User: The target is a Knr4/Smi1-like domain-containing protein from Planctomycetia: MADIDSLIQQLDQSGKDVFWQGKASQESIEKLESLLGSRLPVSFKTFLAEYGGGGVVEEEVSGIEDDDPTLEHRGTVYGDTLLCREDYSLPENLVVIYLGADDVVWCLDVSQFDGDECPVVAFDVFSKSTKPLAPTFNDFLAEYLTLRISA

The starting binder is this nanobody: QVQLQESGGGLVQAGDSLRLSCAASGRTRLIYVMGWFRQAPGKEREFVAGINLLNGLTHYADFVKGRFTISRDNVKNTVYLQMNSLKPEDTAVYYCAARIRLGYGVNPEGYDYWGQGTQVTVSS

A model of the two together, with the target as the first chain:
């Protein structure tokens, strides 16, 4: 967490257009898990609790809007997951954390927990297969932030 | 979070064609569906056409009858409404609207961001 908070501070000071949803309550995060039918990794719940989702504008990580996990909106974890289930036949074991342009879909694979963490994968909307992106959400987030600070 | 700007309106004669553009800016990745609505004086705002920006599927109001075509340019974050065979009853202010929520809708209440509108006037 200390590395992530430092990287976020550096991104905020970088001059890039940055957006953070703002803190999500524990109640909302627990409700989100209930809606998804799966627990979320501790690293992602910590990110939601502190930042709520976001990042560089046009490249935002999905979150909880207005501390309401039930919103079925683009940019929310629940909304992006439901949209991908509807439009791309996303498997139920994948939770969307990034729904980008050009068919980019990055997910938590909640079927592959090791302790309190699960990997981040890229879902191929055409083949319906996945490939690994990072062993944990924090590994993914550190790389996400590092690349955008330097770019 | 999203700003929409229409352009391309004007005065034309019945039978003419006109192309409207709607440029989106800001947090454009939030947009799930783009739609065109229109409002004639004394009438309610009515759905004209919509496009799902993820999969490209389109929908048209019945009164369009194949005369209008909605299309997108995701690189420019712009949607277009090509209006052919225009009639005087097509005279209205045309609005671009963006929907960020799941599903598709023809009701204005289902759209979260709106442009300022562009006037289309079709003379007989």
């Amino acid at each position: 967490m200390a590395d992530i908070d430092s990287l976020i501070q550096q991104l905020d000071q970088s001059g890039k257009d940055v957006f953070w949803q703002g803190k999500a309550s524990q109640e909302s995060i627990e409700k989100l898990e209930s809606l998804l039918g799966s627990r979320l990794p501790v690293s992602f719940k910590t990110f939601l609790a502190e930042y709520g989702g976001g990042g560089v504008v046009e490249e935002e990580v999905s979150g909880i809007e207005d501390d309401d996990p039930t919103l079925e909106h683009r940019g929310t974890v629940y909304g992006d997951t439901l949209l991908c289930r509807e439009d791309y036949s996303l498997p139920e074991n994948l939770v969307v954390i990034y729904l980008g342009a050009d068919d980019v879909v990055w997910c938590l694979d909640v079927s592959q927990f090791d302790g309190d963490e699960c990997p981040v994968v890229a879902f191929d909307v055409f083949s319906k297969s996945t490939k690994p992106l990072a062993p944990t959400f924090n590994d993914f987030l550190a790389e996400y932030l590092t690349l955008r600070i330097s770019a | 979070q999203v700003q929409l700007q229409e352009s391309g309106g004007g005065l034309v004669q019945a039978g003419d064609s006109l192309r409207l553009s709607c440029a989106a800016s800001g947090r454009t990745r939030l947009i799930y569906v783009m739609g065109w609505f229109r409002q004639a004086p004394g009438k309610e705002r009515e759905f004209v056409a919509g496009i799902n920006l993820l999969n490209g599927l389109t929908h048209y109001a019945d009164f369009v009858k194949g005369r209008f075509t909605i299309s997108r340019d995701n690189v420019k974050n712009t949607v277009y409404l090509q209006m052919n065979s225009l009639k005087p009853e097509d005279t209205a202010v045309y609005y671009c609207a963006a929907r960020i929520r799941l599903g598709y809708g023809v009701n204005p209440e289902g759209y979260d961001y709106w442009g300022q509108g562009t006037q289309v006037t079709v003379s007989s």

Where does it sit?

Expert: Against target loops carrying Phe19, Val57, Glu58, Glu60, Glu65 and Glu72 to Arg74, beside helical Leu83 and Asp87 and strand residue Leu99. The nanobody uses CDR1 (around positions 27–32), CDR2 (around 54) and CDR3 (around 100–102), numbered sequentially along the chain. All structures and binding effects here are computed, not observed. Each variant is compared with the parent, the best design so far.

User: Does the G26R, R29Y, L54I, R101H variant have improved binding?

Expert: No, predicted binding declines sharply, and no reliable pose emerges. The parent's Arg29 pairs with target Glu60 and hydrogen-bonds to nearby backbone. Tyrosine lacks that charge, though any of the four replacements could be responsible.

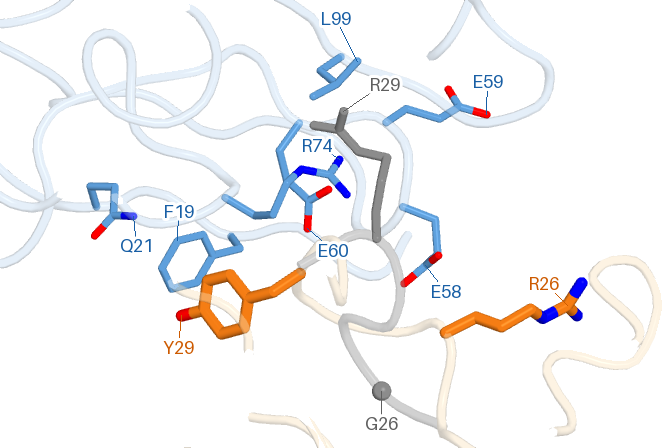
R29Y and G26R overlaid on the parent's pose near target Glu58, Glu60 and Arg74, with old side chains gray, new ones orange and target residues blue. In every panel, a dashed line is a polar contact in that particular model; the discussion ignores those that don't recur across predictions.

User: Categorise R101K with G103R: affinity-enhancing, reducing or neutral?

Expert: Enhancing, by prediction, so this becomes the parent. Lys101 grazes target Glu72 and His73 as arginine did, while Arg103 just reaches Glu72, where glycine made no lasting contact. Added positive charge plausibly suits that acid, but these light contacts explain little.

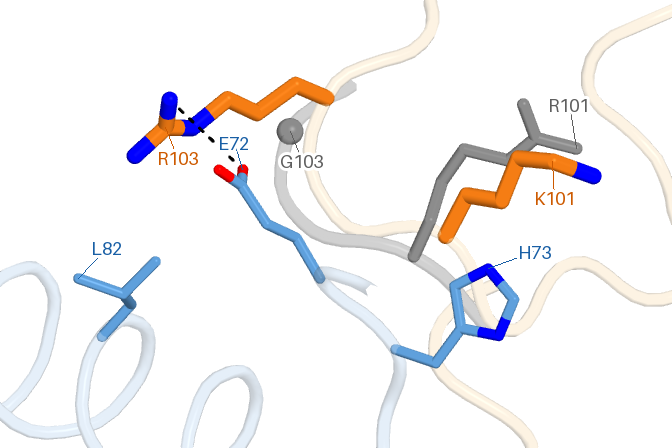
R101K and G103R beside target Glu72, His73 and Leu82.

User: Is the G26P, L30F, L102I, R103Y variant a better binder?

Expert: No, it is predicted to be far poorer. Phe30 adds packing on target Glu60, Arg74 and Gly75, Ile102 keeps the backbone bond to target Glu72, and Tyr103 hydrogen-bonds to that residue too. The contacts don't explain the drop; lost charge or a proline-constrained CDR1 might.

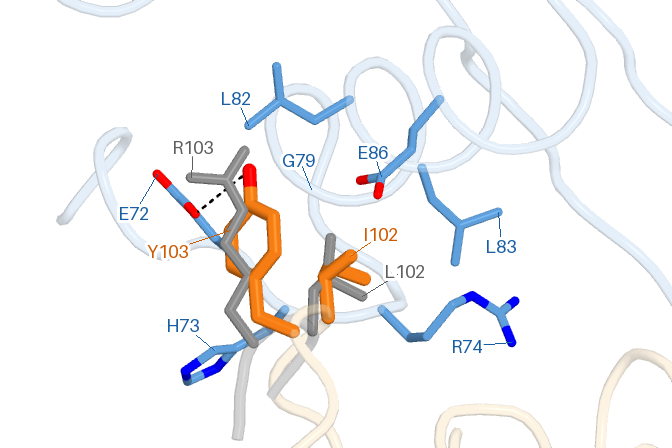
L102I and R103Y near target Glu72, Arg74 and Leu83.

User: Does L30P with K101G make it stick better?

Expert: No, modelled binding is much worse, with no dependable pose. Both original residues only brush the target, so loop shape may be the issue: proline restricts CDR1, and glycine loosens CDR3.

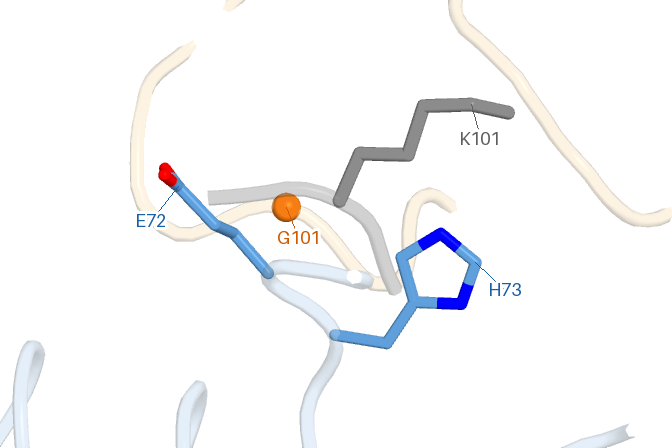
K101G overlaid on the parent's pose near target Glu72 and His73.

User: Does binding improve with R29Q, L54S, I100L and R103G?

Expert: No, it declines steeply in the prediction, leaving the pose uncertain. The variant gives up Arg29's salt bridge to this parent's partner, target Glu58, along with the leucine resting on target Leu83 and the charge near target Glu72. Their effects cannot be separated.

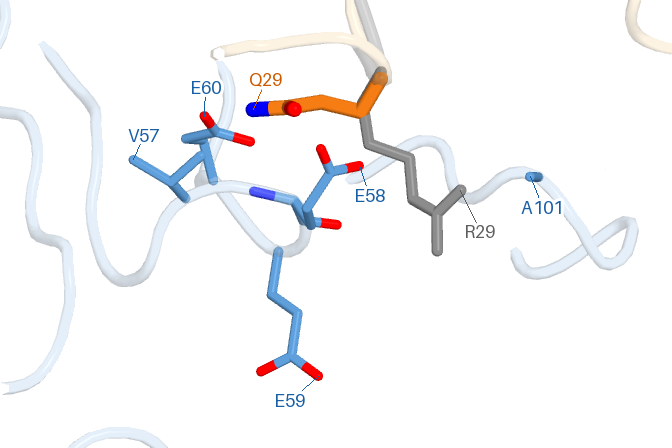
R29Q overlaid on the parent's pose near target Val57, Glu58 and Glu60.

User: How would you categorise L30R?

Expert: As affinity-enhancing in the model, and it carries forward. Leu30 only skims target Arg74 and Gly75, whereas arginine forms a salt bridge with target Glu65. The binder's Tyr32 also regains a hydrogen bond to target Asp87. This lone replacement suggests that a long, positive side chain suits the spot.

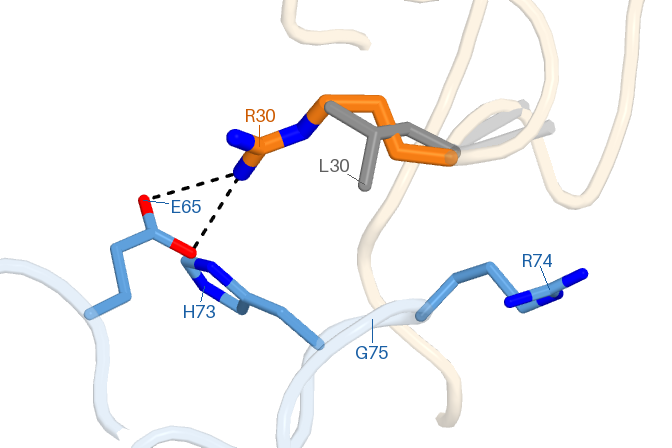
L30R beside target Glu65, His73 and Arg74.

User: Is the R27H, R29G, Y32W, L102F variant better than the parent?

Expert: No, it is a far poorer predicted binder, without a trustworthy pose. It removes the arginine paired with target Glu60 and enlarges both Tyr32 and Leu102, which lie against target Leu83. Lost charge, crowding or glycine's flexibility could each contribute.

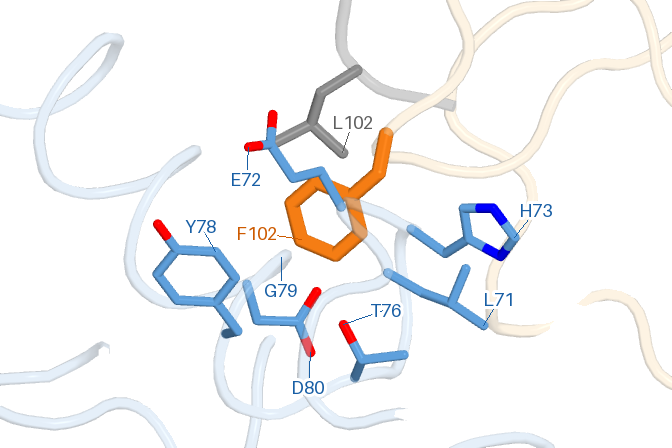
L102F overlaid on the parent's pose near target Glu72, His73 and Gly79.

User: Does R103K help it stick?

Expert: No, predicted binding stays roughly where it was, so arginine remains. In this parent Arg103 forms a salt bridge with target Glu72; lysine pairs with target Glu86 instead. Either positive side chain apparently finds an acid here.

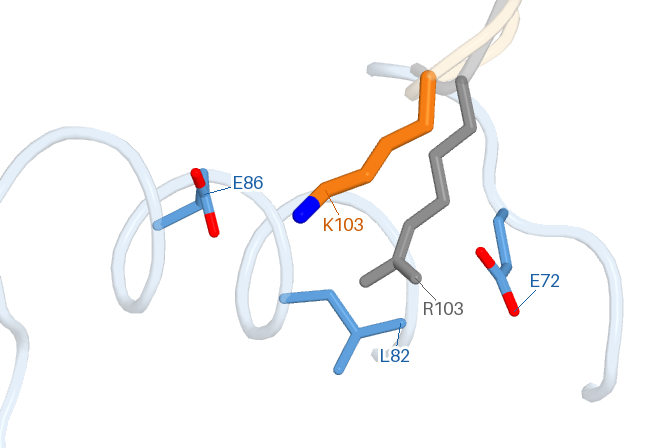
R103K with target Glu72, Leu82 and Glu86.

User: Has binding improved with R30H?

Expert: No, computed binding has declined. His30 leans on target Arg74 but loses the Glu65 salt bridge, and the binder's Tyr32 releases target Asp87. Shorter and mostly uncharged, histidine seems a poor substitute for arginine here.

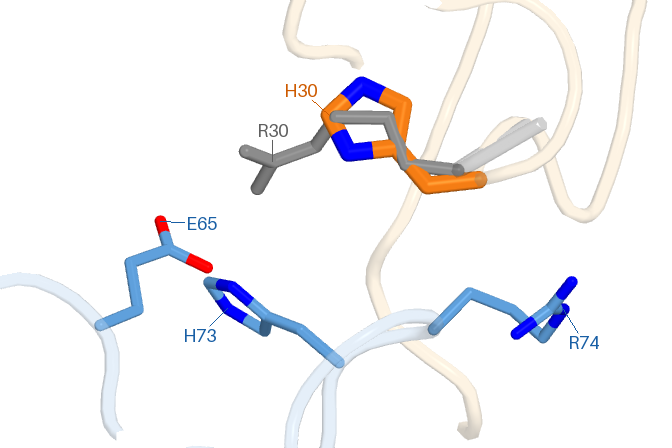
R30H near target Glu65, His73 and Arg74.

User: Which category fits R27L with I31N?

Expert: Strongly affinity-reducing, as predicted, with no clear pose. Arg27 lies on target Phe19 and pairs with Glu60, and leucine cannot supply the charge. Ile31 hardly meets target Arg74, but a polar replacement might unsettle CDR1.

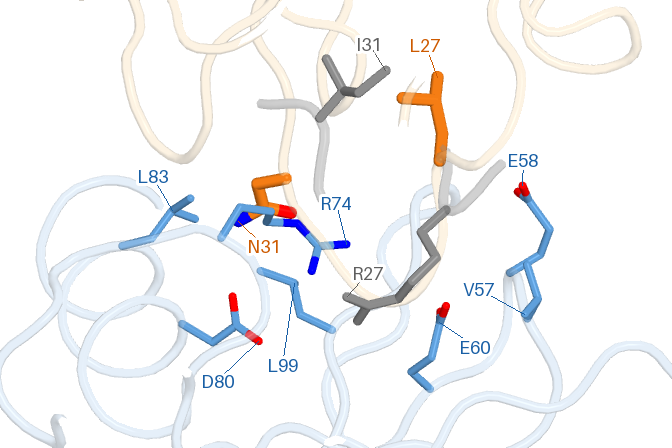
R27L and I31N overlaid on the parent's pose near target Glu60, Arg74 and Leu83.

User: Do I31L, L54Y and L102V make a better binder?

Expert: No, a poorer one is predicted. Leu31 stays marginal. Tyr54 extends from target Leu83 to Leu99 and hydrogen-bonds to Arg74. Val102 keeps the backbone bond to target Glu72 but loses packing on His73 and Leu82. These shifts single out no cause.

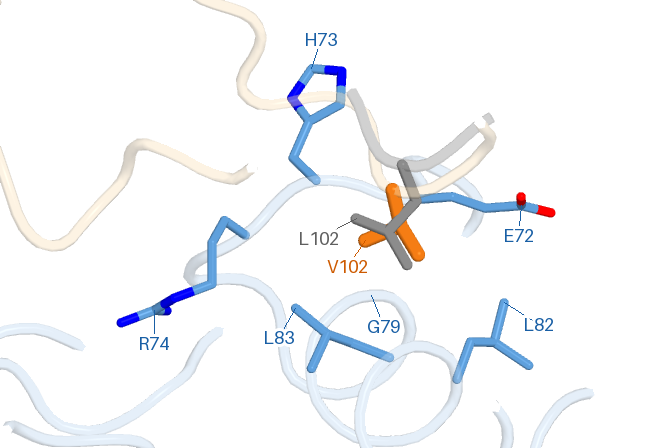
L102V among target Glu72, Gly79, Leu82 and Leu83.

User: Does the R29S, N52K, L53M variant stick better?

Expert: Yes, modelled binding improves, and all three carry forward. Ser29 hydrogen-bonds through its backbone to target Glu58 and Arg74, without placing a positive charge beside Arg74 as Arg29 did. Lys52 newly approaches target Asp87, while position 53 still makes no stable contact. Relieved repulsion may help, though no replacement is isolated.

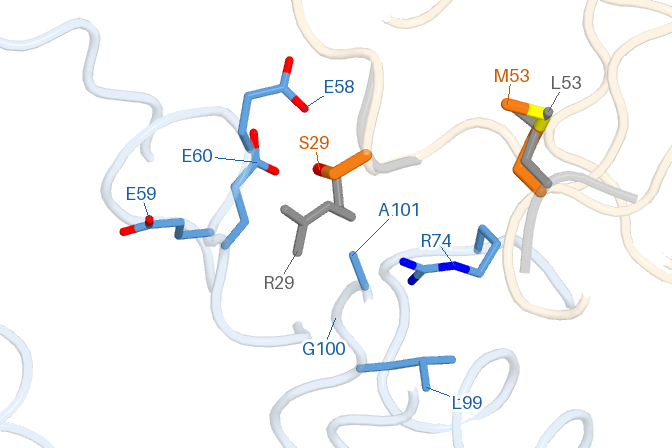
R29S and L53M, with target Glu58, Glu60, Arg74 and Leu99.

User: Is binding improved by V33A, N55D, L102V and G105S?

Expert: Yes, predicted binding improves, making this the parent. Val102 retains leucine's contacts and adds packing on target Arg74. Ala33 and Ser105 stay off the target, and Asp55 sits near target Asp87, normally an unfavorable pairing. The gain is only partly explained, and L102V also appears in a poorer variant.

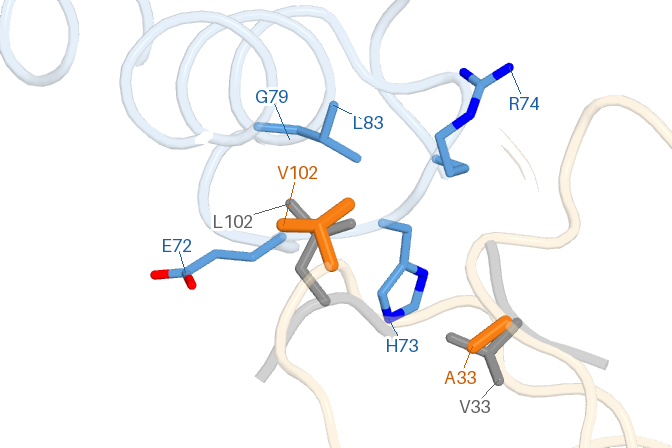
L102V and V33A, with target Glu72, His73, Arg74 and Leu83.

User: Categorise S29D, I31V, Y32G and I100K together.

Expert: Heavily affinity-reducing in the prediction, with no settled pose. Aspartate brings negative charge toward target Glu58, glycine removes the ring lying on target Arg74 and Leu83, and lysine puts positive charge near Arg74. Any could hurt.

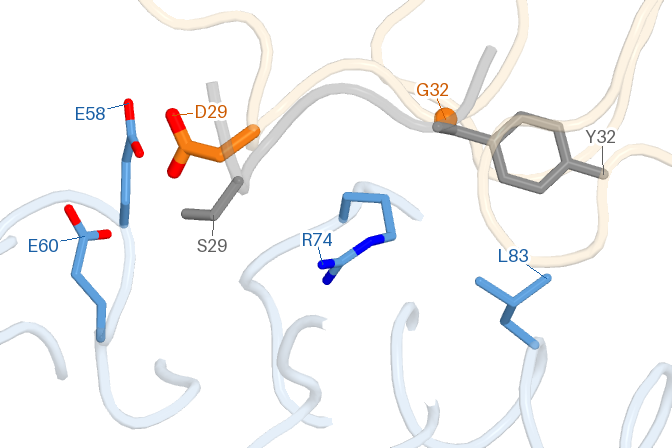
S29D and Y32G overlaid on the parent's pose near target Glu58, Arg74 and Leu83.

User: Is S29T with R30A the better binder?

Expert: No, it is predicted to be much poorer. Thr29 hydrogen-bonds to target Glu60 but loses serine's backbone bonds to Glu58 and Arg74. Ala30 cannot reach target Glu65, echoing the histidine result, although both replacements may matter.

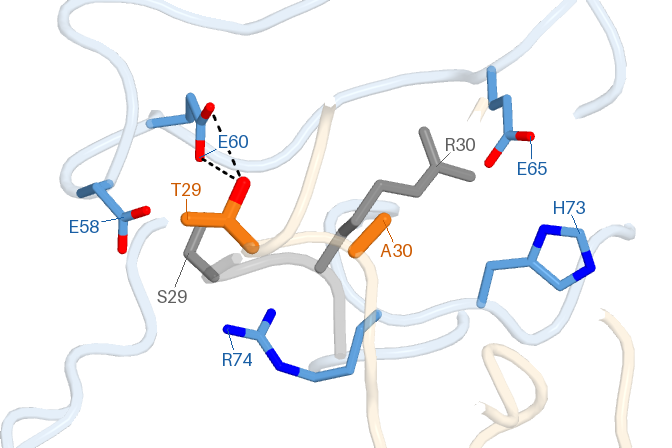
S29T and R30A near target Glu58, Glu60, Glu65 and Arg74.

User: Do T28N, S29G, R30K and V102T make it stick better?

Expert: No, computed binding is far worse. Asn28 and Gly29 lose the hydrogen bonds to target Glu58. Lys30 pairs with target Glu60, while the binder's Arg27 leaves Phe19 and Val57 for Glu65. Thr102 keeps most of valine's contacts and hydrogen-bonds to target Gly79. The rearranged CDR1 is a likely cause.

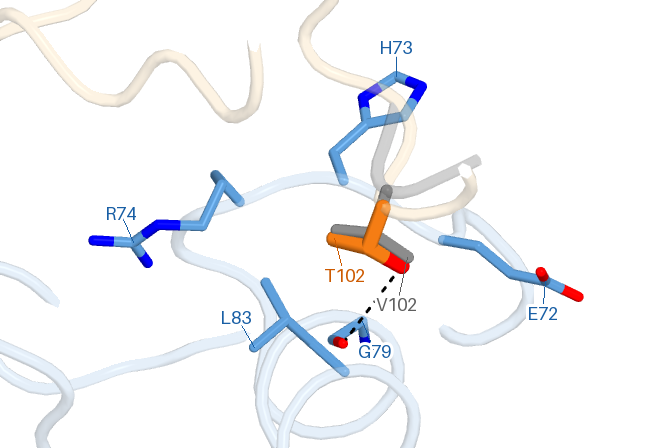
V102T among target Glu72, Arg74, Gly79 and Leu83.

User: Does binding improve with G26F, R27I, T28R and R103N?

Expert: No, predicted binding falls a long way. Phe26 finds no lasting contact, Ile27 loses the salt bridge to target Glu60, and Arg28 trades hydrogen bonds with target Glu58 for pairing with Asp17. Asn103 lets go of target Glu72, and the binder's Arg30 shifts from Glu65 to Glu60. The new pairings apparently fail to compensate.

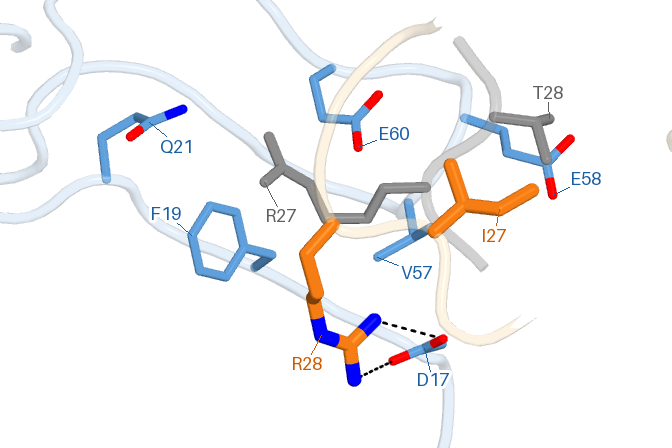
R27I and T28R near target Asp17, Phe19, Glu58 and Glu60.

User: And the category for R27L, I100L and K101R?

Expert: Affinity-reducing, by prediction. Leu27 still rests on target Phe19 and Val57 but cannot pair with Glu60. Positions 100 and 101 keep their contacts, so the missing salt bridge is the likeliest explanation.

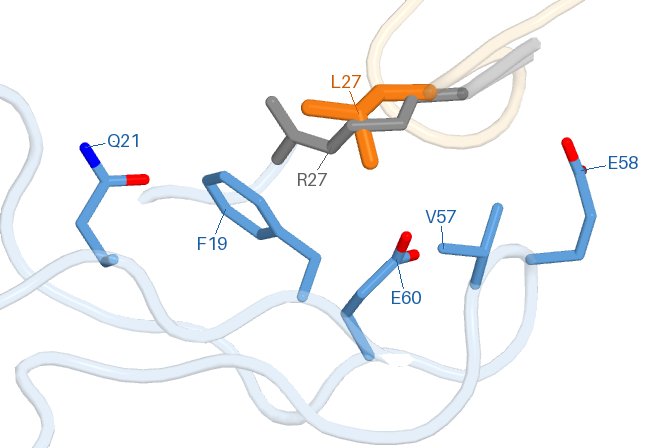
R27L beside target Phe19, Val57 and Glu60.

User: Which design is best overall, and what does this target want?

Expert: The best combines R29S, L30R, V33A, N52K, L53M, N55D, R101K, L102V, G103R and G105S. It is predicted to bind far better than the start, with a confidently modelled interface: QVQLQESGGGLVQAGDSLRLSCAASGRTSRIYAMGWFRQAPGKEREFVAGIKMLDGLTHYADFVKGRFTISRDNVKNTVYLQMNSLKPEDTAVYYCAARIKVRYSVNPEGYDYWGQGTQVTVSS

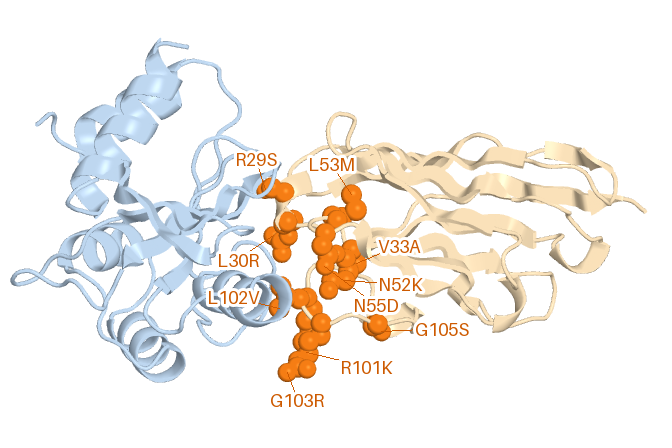
The final complex, with the target pale blue, the binder pale orange and side chains that differ from the start as orange spheres.

The predictions favor positive side chains facing the target's acids: Arg27 at Glu60, Arg30 at Glu65, Lys52 at Asp87, and arginine or lysine at 103 near Glu72 or Glu86. Support is most direct at 30 and 103, where single replacements are compared.

They also favor the binder's small, polar Thr28 and Ser29 hydrogen-bonding to target Glu58, with the backbones of Ile100 and Val102 bonded to target Arg74 and Glu72. Around target Leu83, the favored packing comes from aromatic Tyr32, Leu54 and a modest aliphatic residue at 102.

They disfavor removing the charge at 27 or 30 and disturbing CDR1's hold on target Glu58. Variants with new prolines or glycines in the loops, or larger aromatics at the interface, also fare worse, though always with other replacements present. Extra contacts alone do not ensure better predicted binding.